# Designing a minibinder against a four helix bundle protein

The target is a four helix bundle protein from Candidatus Magasanikbacteria.

Target sequence: MGDKIYHSFTDLEVWQLAHELRLKVYLLSKYLPKFISNQITRSSASIGANIAEGYGRFHFQENIQYCRQARGSLEETKDHLLFIKDAQMINKISSIDHLIKICELLLPKLNGYISYLKHQKNN

Starting binder sequence: DDDDDDDDEEDARLAIKYALQAIKRLKKAIKDGDEKKAKRAANLIIRIVREANSPRVLKRVVRALQQ

Modelled complex:
Amino acid sequence: MGDKIYHSFTDLEVWQLAHELRLKVYLLSKYLPKFISNQITRSSASIGANIAEGYGRFHFQENIQYCRQARGSLEETKDHLLFIKDAQMINKISSIDHLIKICELLLPKLNGYISYLKHQKNN
Amino acid sequence: DDDDDDDDEEDARLAIKYALQAIKRLKKAIKDGDEKKAKRAANLIIRIVREANSPRVLKRVVRALQQ
């Protein structure tokens, strides 16, 4: 026991990736105009928040619905990143591409988590 | 004309900066006959104006498109 006692939703890979995305978006937001930085900061924060909220629910169906909301916020975040890239608001294109890659990695993992929850609900 | 506003003024300046860059790309794409690039640039201008939600940005963009 060299490490720590885990919080239960913080053990979820989907939450850990969402949290990583949230933090990196926050760092990027410092270089963006407020009309987009406010939107992407809010949408990226909502991903992990919805995963955590759903995890705290007793019923699998409630958890699934929160994870669907997290998936919606994830796609919104990717849309904002694509807009920021197309408008050339960030000179370091590798920074924006890295965040887009995190979105693309997180989506199938979130879909897998939702599928897992659906199987648990039916069992 | 100019106001002494704070963050709203800076947001409008940044939106105008990026919109004018997209207008330059639109005008070049039209000159080159590149329909795909022209459509992409036009959609980008529209989105910047909509997201900025500022009469100042819209007015400046319209002026630039007329030139």

All structures and binding changes here are computed by a model, not measured.

## 1. p.Glu51Leu + p.Val62Ile

Problem: Binder Glu51, in helix 2, rests against target Phe35 and hydrogen-bonds to target Gln39. Val62, in binder helix 3, has no lasting target contact. What happens with leucine at 51 and isoleucine at 62?

Solution: The variant is expected to be a stronger binder and becomes the running best. Leu51 gives up the hydrogen bond but touches target Phe35 and Phe83, and binder Ile48 now reaches Phe35. A nonpolar side chain probably suits these aromatic rings better than a carboxylate, though the substitutions are not tested separately.

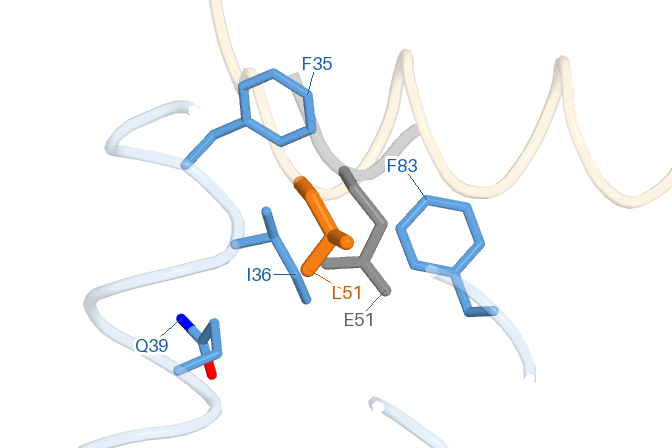
Binder p.Glu51Leu with target Phe35, Ile36, Gln39 and Phe83, showing the old side chain in gray, the new in orange and target residues in blue. The close-ups each come from a single predicted structure, whose polar contacts are dashed; the text follows the consensus of the predictions, so the two can differ.

## 2. p.Asp11Leu + p.Tyr18Phe + p.Leu44Gln

Problem: In binder helix 1, Asp11 lies against target Lys34 and Phe35 and hydrogen-bonds to their backbone, while Tyr18 touches target Pro33 and Met89. In helix 2, Leu44 meets target Phe83, Asp86 and Ala87. How does redistributing polarity among these positions affect the prediction?

Solution: It is predicted to diminish binding greatly. The binder can no longer be placed reliably on the target. Plausible causes are that leucine's side chain cannot hydrogen-bond and that glutamine puts a polar amide into a partly nonpolar site.

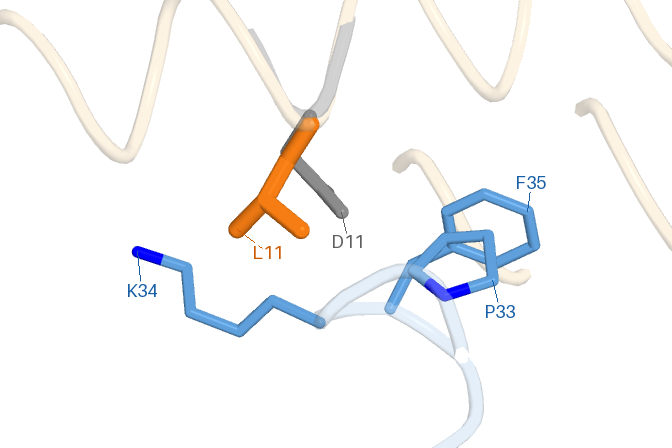
Binder p.Asp11Leu, overlaid on the earlier design's pose, with target Pro33, Lys34 and Phe35.

## 3. p.Tyr18Thr + p.Arg40Pro + p.Arg47Lys

Problem: Binder Tyr18 covers target Pro33 and Met89. In binder helix 2, Arg40 forms a salt bridge with target Asp86, and Arg47 forms one with Asp79 while hydrogen-bonding to His80 and touching Phe83. What follows from replacing all three?

Solution: A much weaker binder is expected, and its position on the target is uncertain. Proline removes a charge and may distort the helix, while threonine offers far less surface than tyrosine. The blame cannot be divided.

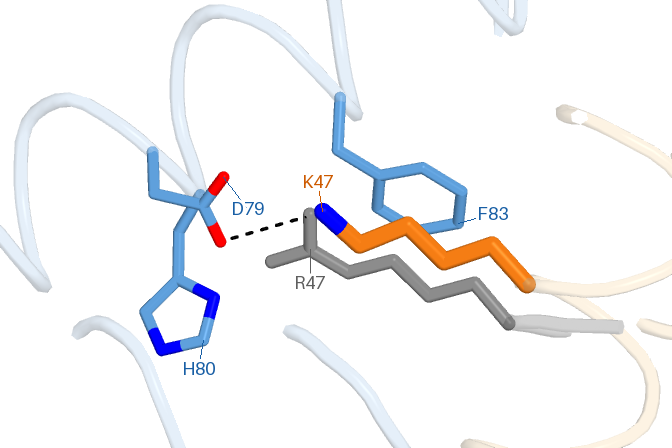
Binder p.Arg47Lys with target Asp79, His80 and Phe83.

## 4. p.Leu44Val

Problem: Binder Leu44 sits against target Phe83, Asp86 and Ala87. What does the shorter valine do here?

Solution: Valine is predicted to boost binding and is carried forward. It keeps target Asp86 and Ala87 but leaves Phe83, and binder Arg25 gains contact with target Gln88. The smaller side chain may let the two surfaces settle together more comfortably.

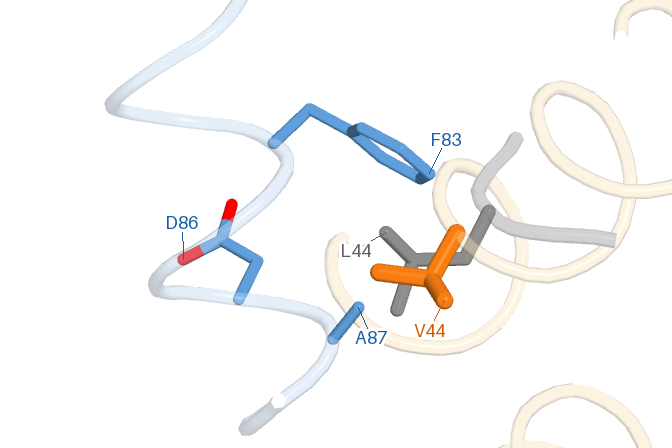
Binder p.Leu44Val with target Phe83, Asp86 and Ala87.

## 5. p.Val44Ala

Problem: Binder Val44 now touches target Asp86 and Ala87. What if it shrinks to alanine?

Solution: This variant is expected to be a far weaker binder, so valine stays. Ala44 touches only target Ala87, although binder Ile48 picks up target Met89. Since valine outperforms both leucine and alanine, the site appears to prefer an intermediate size.

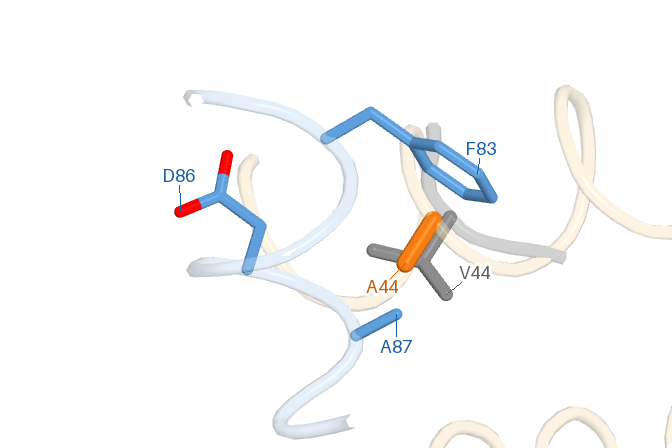
Binder p.Val44Ala with target Phe83, Asp86 and Ala87.

## 6. p.Asp11Ser + p.Arg47Trp + p.Ala52Met

Problem: Binder Asp11 holds the backbone of target Lys34 and Phe35, Arg47 engages target Asp79, His80 and Phe83, and Ala52 in helix 2 grazes Phe35. How does one smaller side chain combine with two larger ones?

Solution: Together they are predicted to diminish binding sharply. Ser11 loses the backbone hydrogen bonds. Trp47 meets target Phe35, Ile36 and Phe83, and Met52 meets Phe35. Binder Leu51 trades target Phe83 for Gln39, while binder Val44 gains Phe83. The added nonpolar contact may crowd the site or fail to repay the lost polar bonds.

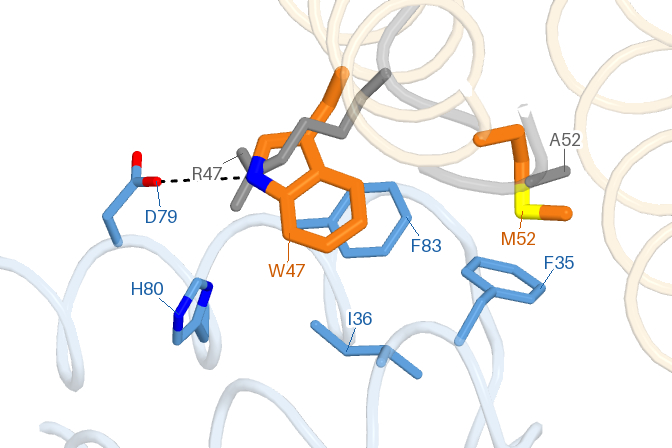
Binder p.Arg47Trp + p.Ala52Met with target Phe35, Ile36, Asp79, His80 and Phe83.

## 7. p.Ala15Ser + p.Leu51Val

Problem: Binder Ala15, in helix 1, touches target Phe35, and binder Leu51 touches both Phe35 and Phe83. What do serine and valine bring?

Solution: The expected result is a much weaker binder. Ser15 only brushes target Phe35, Val51 keeps Phe35 but loses Phe83, and binder Asp11 no longer rests against Phe35. Thinner nonpolar cover around the rings is the likely cause.

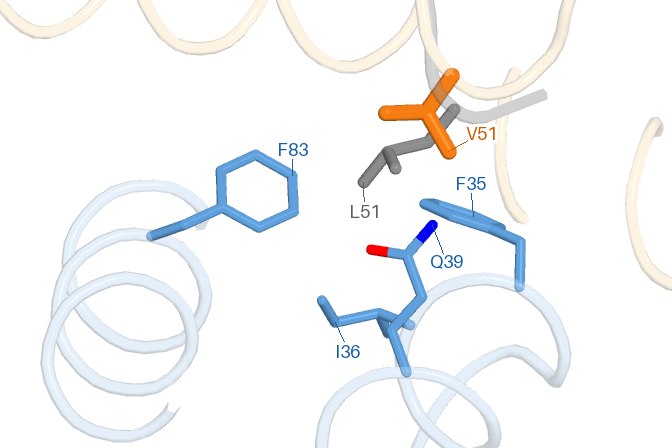
Binder p.Leu51Val with target Phe35, Ile36, Gln39 and Phe83.

## 8. p.Ala15Glu + p.Arg25Asp + p.Ile48Val

Problem: Binder Ala15 contacts target Phe35, and Ile48, in helix 2, spans target Phe35 and Phe83. Arg25, in helix 1, hydrogen-bonds to the backbone of target Asp86 and touches Gln88. What comes of adding two acids and shortening position 48?

Solution: These substitutions are predicted to diminish binding severely, leaving no dependable model of the complex. Glu15 may force a charge against target Phe35, and Asp25 may repel target Asp86.

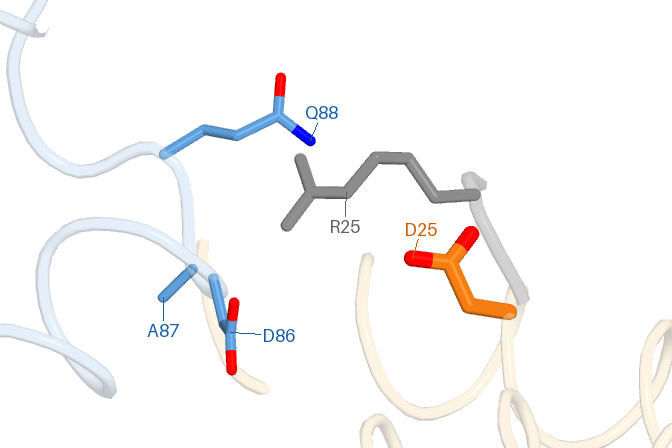
Binder p.Arg25Asp with target Asp86, Ala87 and Gln88.

## 9. p.Asp11Glu + p.Arg25Thr

Problem: Both binder residues hydrogen-bond to the target backbone, Asp11 at Lys34 and Phe35, and Arg25 at Asp86. What if the first grows longer and the second shorter?

Solution: Predicted binding is essentially unchanged, and the running best stays. Glu11 preserves the backbone hydrogen bonds, whereas Thr25 loses its bond and merely skims target Gln88. Unless the effects cancel, this suggests that either acid serves at 11 and that the Arg25 bond is dispensable.

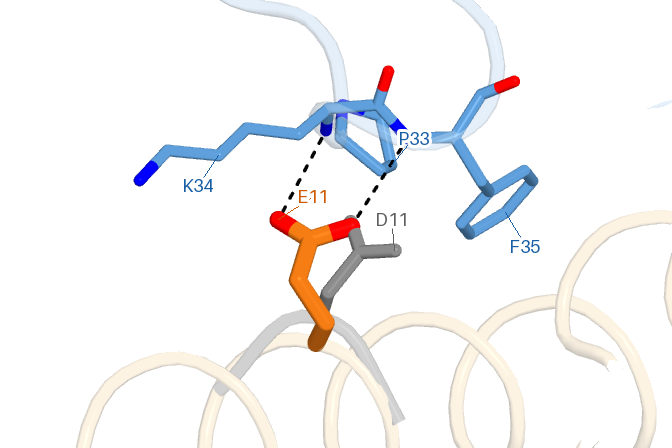
Binder p.Asp11Glu with target Pro33, Lys34 and Phe35.

## 10. p.Asp7Glu + p.Arg47Thr + p.Ser54Asn

Problem: Binder Asp7, in helix 1, forms a salt bridge with target Lys34. Binder Arg47 bonds to target Asp79 and His80 and touches Phe83, while Ser54, in a binder loop, has no regular partner. How does this trio of substitutions fare?

Solution: It is predicted to boost binding and gives the new running best. Glu7 keeps the salt bridge, Thr47 retains only target Phe83, and Asn54 stays off the interface. Binder Leu51 also loses Phe83. These contacts do not explain the gain, but the polar bonds of Arg47 appear unnecessary.

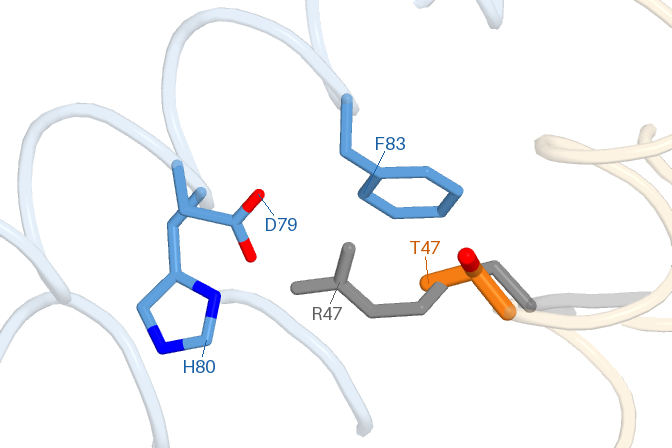
Binder p.Arg47Thr with target Asp79, His80 and Phe83.

## 11. p.Leu14Tyr + p.Ile48Val

Problem: Binder Leu14, in helix 1, leans on Pro33 in a target loop, and binder Ile48 touches target Phe35 and Phe83. What results from enlarging one and trimming the other?

Solution: The variant is expected to be a weaker binder. Both residues keep their partners, so the contacts offer no clear explanation. Tyrosine may fit less neatly, or valine may fill less space between the rings.

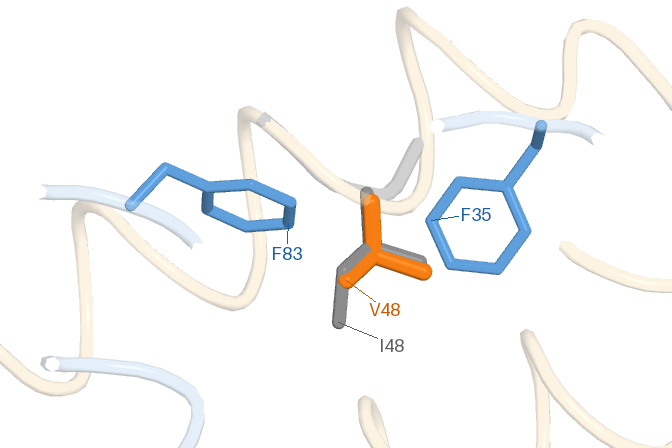
Binder p.Ile48Val with target Phe35 and Phe83.

## 12. p.Leu14Ile

Problem: Binder Leu14 touches target Pro33. What happens when its isomer takes its place?

Solution: Isoleucine is predicted to diminish binding. It still meets Pro33, but binder Asp11 loses its backbone hydrogen bonds to target Lys34 and Phe35, along with its packing against Phe35. Branching nearer the main chain may shift how the neighboring helical turn sits on the target.

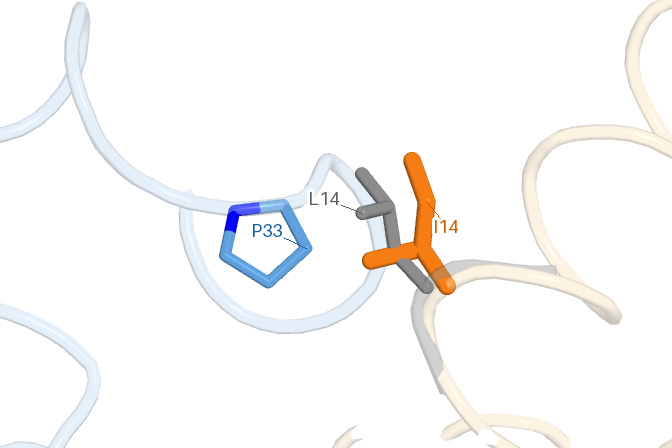
Binder p.Leu14Ile with target Pro33.

## 13. p.Thr47Lys + p.Leu51Glu + p.Val57Ile

Problem: Binder Thr47 touches target Phe83, Leu51 now touches target Phe35 and Gln39, and Val57 in helix 3 makes no persistent contact. What is the effect of charges at 47 and 51, with isoleucine at 57?

Solution: A far weaker binder is expected, with no trustworthy bound arrangement. Restoring Glu51 probably puts an unfavorable charge beside target Phe35, in line with variant 1, though the other substitutions may contribute.

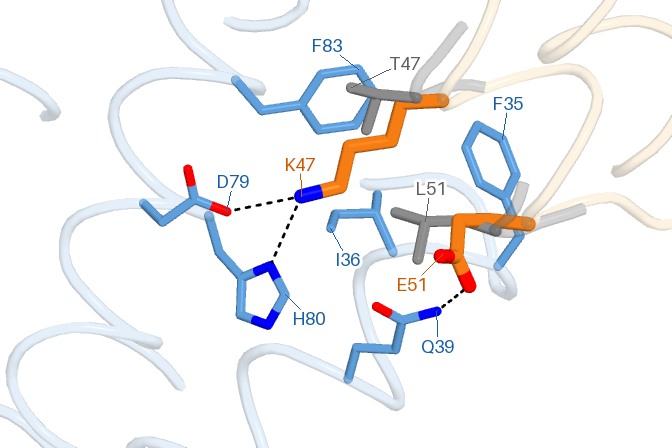
Binder p.Thr47Lys + p.Leu51Glu with target Phe35, Ile36, Gln39, Asp79, His80 and Phe83.

## 14. p.Asp6Glu + p.Ala41Asp + p.Ala52Thr

Problem: Binder Asp6 in helix 1 and Ala41 in helix 2 have no steady partners, and Ala52 just reaches target Phe35. What does enlarging each do?

Solution: The variant is expected to be a stronger binder, and all three substitutions are carried forward. Thr52 now rests against target Phe35, Asp41 grazes target Asp86, and Glu6 remains unengaged. Better cover of Phe35 is a plausible reason, although no variant isolates it.

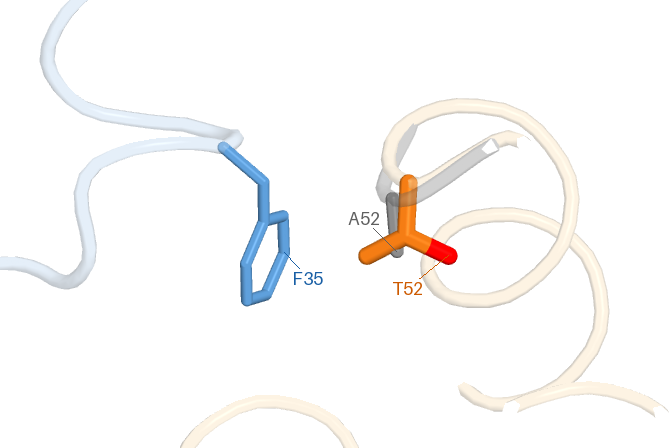
Binder p.Ala52Thr with target Phe35.

## 15. p.Asp11Glu + p.Ala15Arg + p.Arg25Thr

Problem: Binder Asp11 bonds to the backbone of target Lys34 and Phe35, Arg25 to that of target Asp86, and Ala15 faces Phe35. How does the pair from variant 9 behave alongside arginine at 15?

Solution: The combination is predicted to diminish binding greatly, and no convincing placement emerges. Because the pair is about neutral in an earlier design, Arg15 is the main suspect. Its long, charged side chain probably cannot fit where a methyl group meets target Phe35.

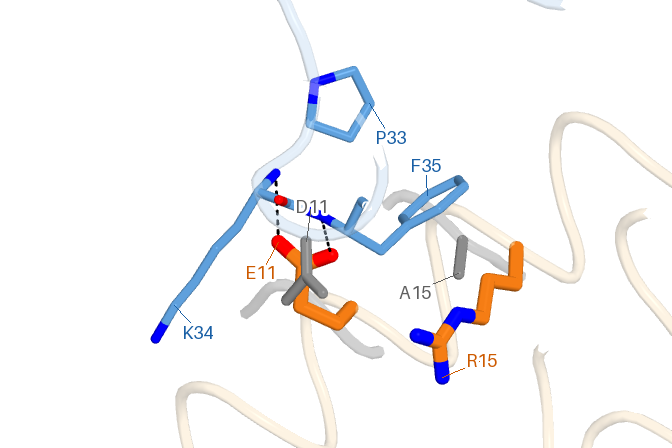
Binder p.Asp11Glu + p.Ala15Arg with target Pro33, Lys34 and Phe35.

## 16. p.Leu14His + p.Tyr18Phe + p.Arg25Phe

Problem: Along binder helix 1, Leu14 touches target Pro33, Tyr18 touches Pro33 and Met89, and Arg25 engages Asp86 and Gln88. What do histidine and two phenylalanines change?

Solution: They are expected to make a much weaker binder. His14 and Phe18 keep the same partners, and Phe25 retains target Gln88 without the backbone bond. Binder Arg40 loses contact with target Asp86, while binder Gln21 gains a bond to the target Ala87 backbone and Val44 reaches target Phe83. A looser hold on Asp86 or a poor fit at 14 could contribute, but the cause is unresolved.

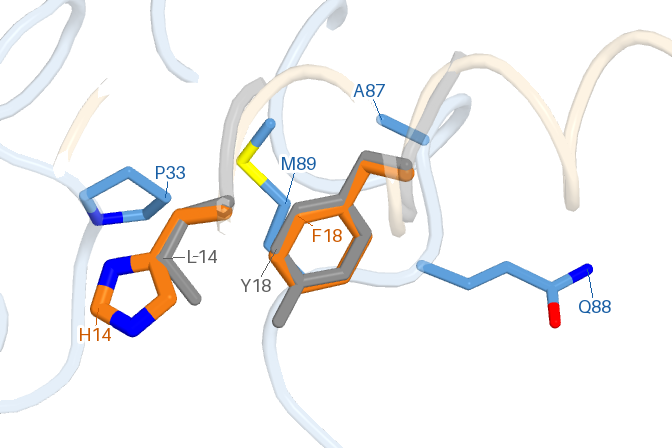
Binder p.Leu14His + p.Tyr18Phe with target Pro33, Ala87, Gln88 and Met89.

## 17. p.Leu14Tyr + p.Thr52Phe

Problem: Binder Leu14 lies on target Pro33, and binder Thr52 on target Phe35. How do aromatic rings fare at both positions?

Solution: They are predicted to diminish binding steeply, so the running best stands. Each keeps its partner, but binder Ile48 loses target Phe35. The bulky Phe52 may push its neighbor off that ring, and Tyr14 may add a cost of its own.

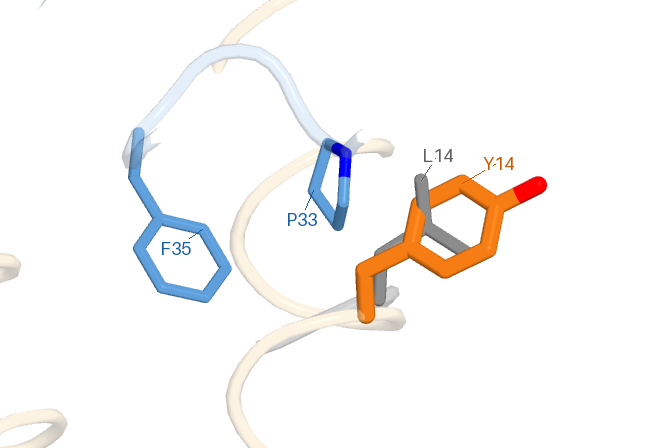
Binder p.Leu14Tyr with target Pro33 and Phe35.

## What this target wants from a binder

Variant 14 is the overall best and is expected to be a far stronger binder than the starting design. It carries p.Asp6Glu + p.Asp7Glu + p.Ala41Asp + p.Leu44Val + p.Arg47Thr + p.Glu51Leu + p.Ala52Thr + p.Ser54Asn + p.Val62Ile.

Final binder sequence: DDDDDEEDEEDARLAIKYALQAIKRLKKAIKDGDEKKAKRDANVIITIVRLTNNPRVLKRVIRALQQ

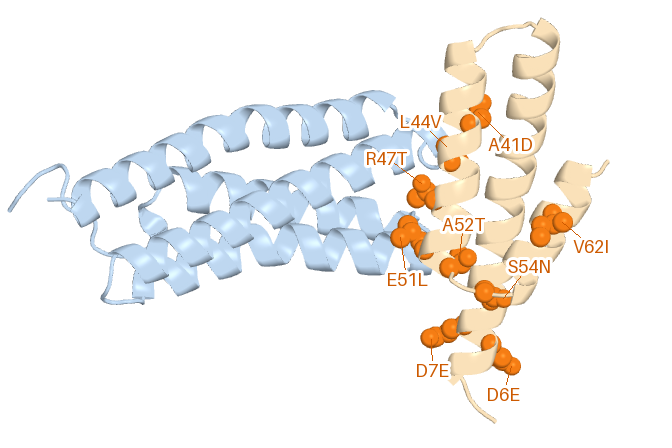
The final complex, with the target in pale blue, the binder in pale orange and side chains that differ from the start as orange spheres.

The predictions favor a close, largely nonpolar fit around target Phe35 and Phe83. Binder Ala15, Ile48, Leu51 and Thr52 surround the first ring, and Thr47 and Ile48 meet the second. Beside target Asp86 and Ala87, binder position 44 does best with medium-sized valine.

Along binder helix 1, the favored design has an acid at 7 for target Lys34 and another at 11 for the backbone of Lys34 and Phe35. Binder Leu14 and Tyr18 cover target Pro33, with Tyr18 also reaching Met89. The arginines at binder positions 25 and 47 appear replaceable.

The predictions argue directly against alanine at 44 and isoleucine at 14. With less certainty, because the substitutions come in groups, they also discourage polar or large residues at 15, loss of the acid at 11, proline in helix 2, an acid at 51, and bulky side chains at 14 or 52.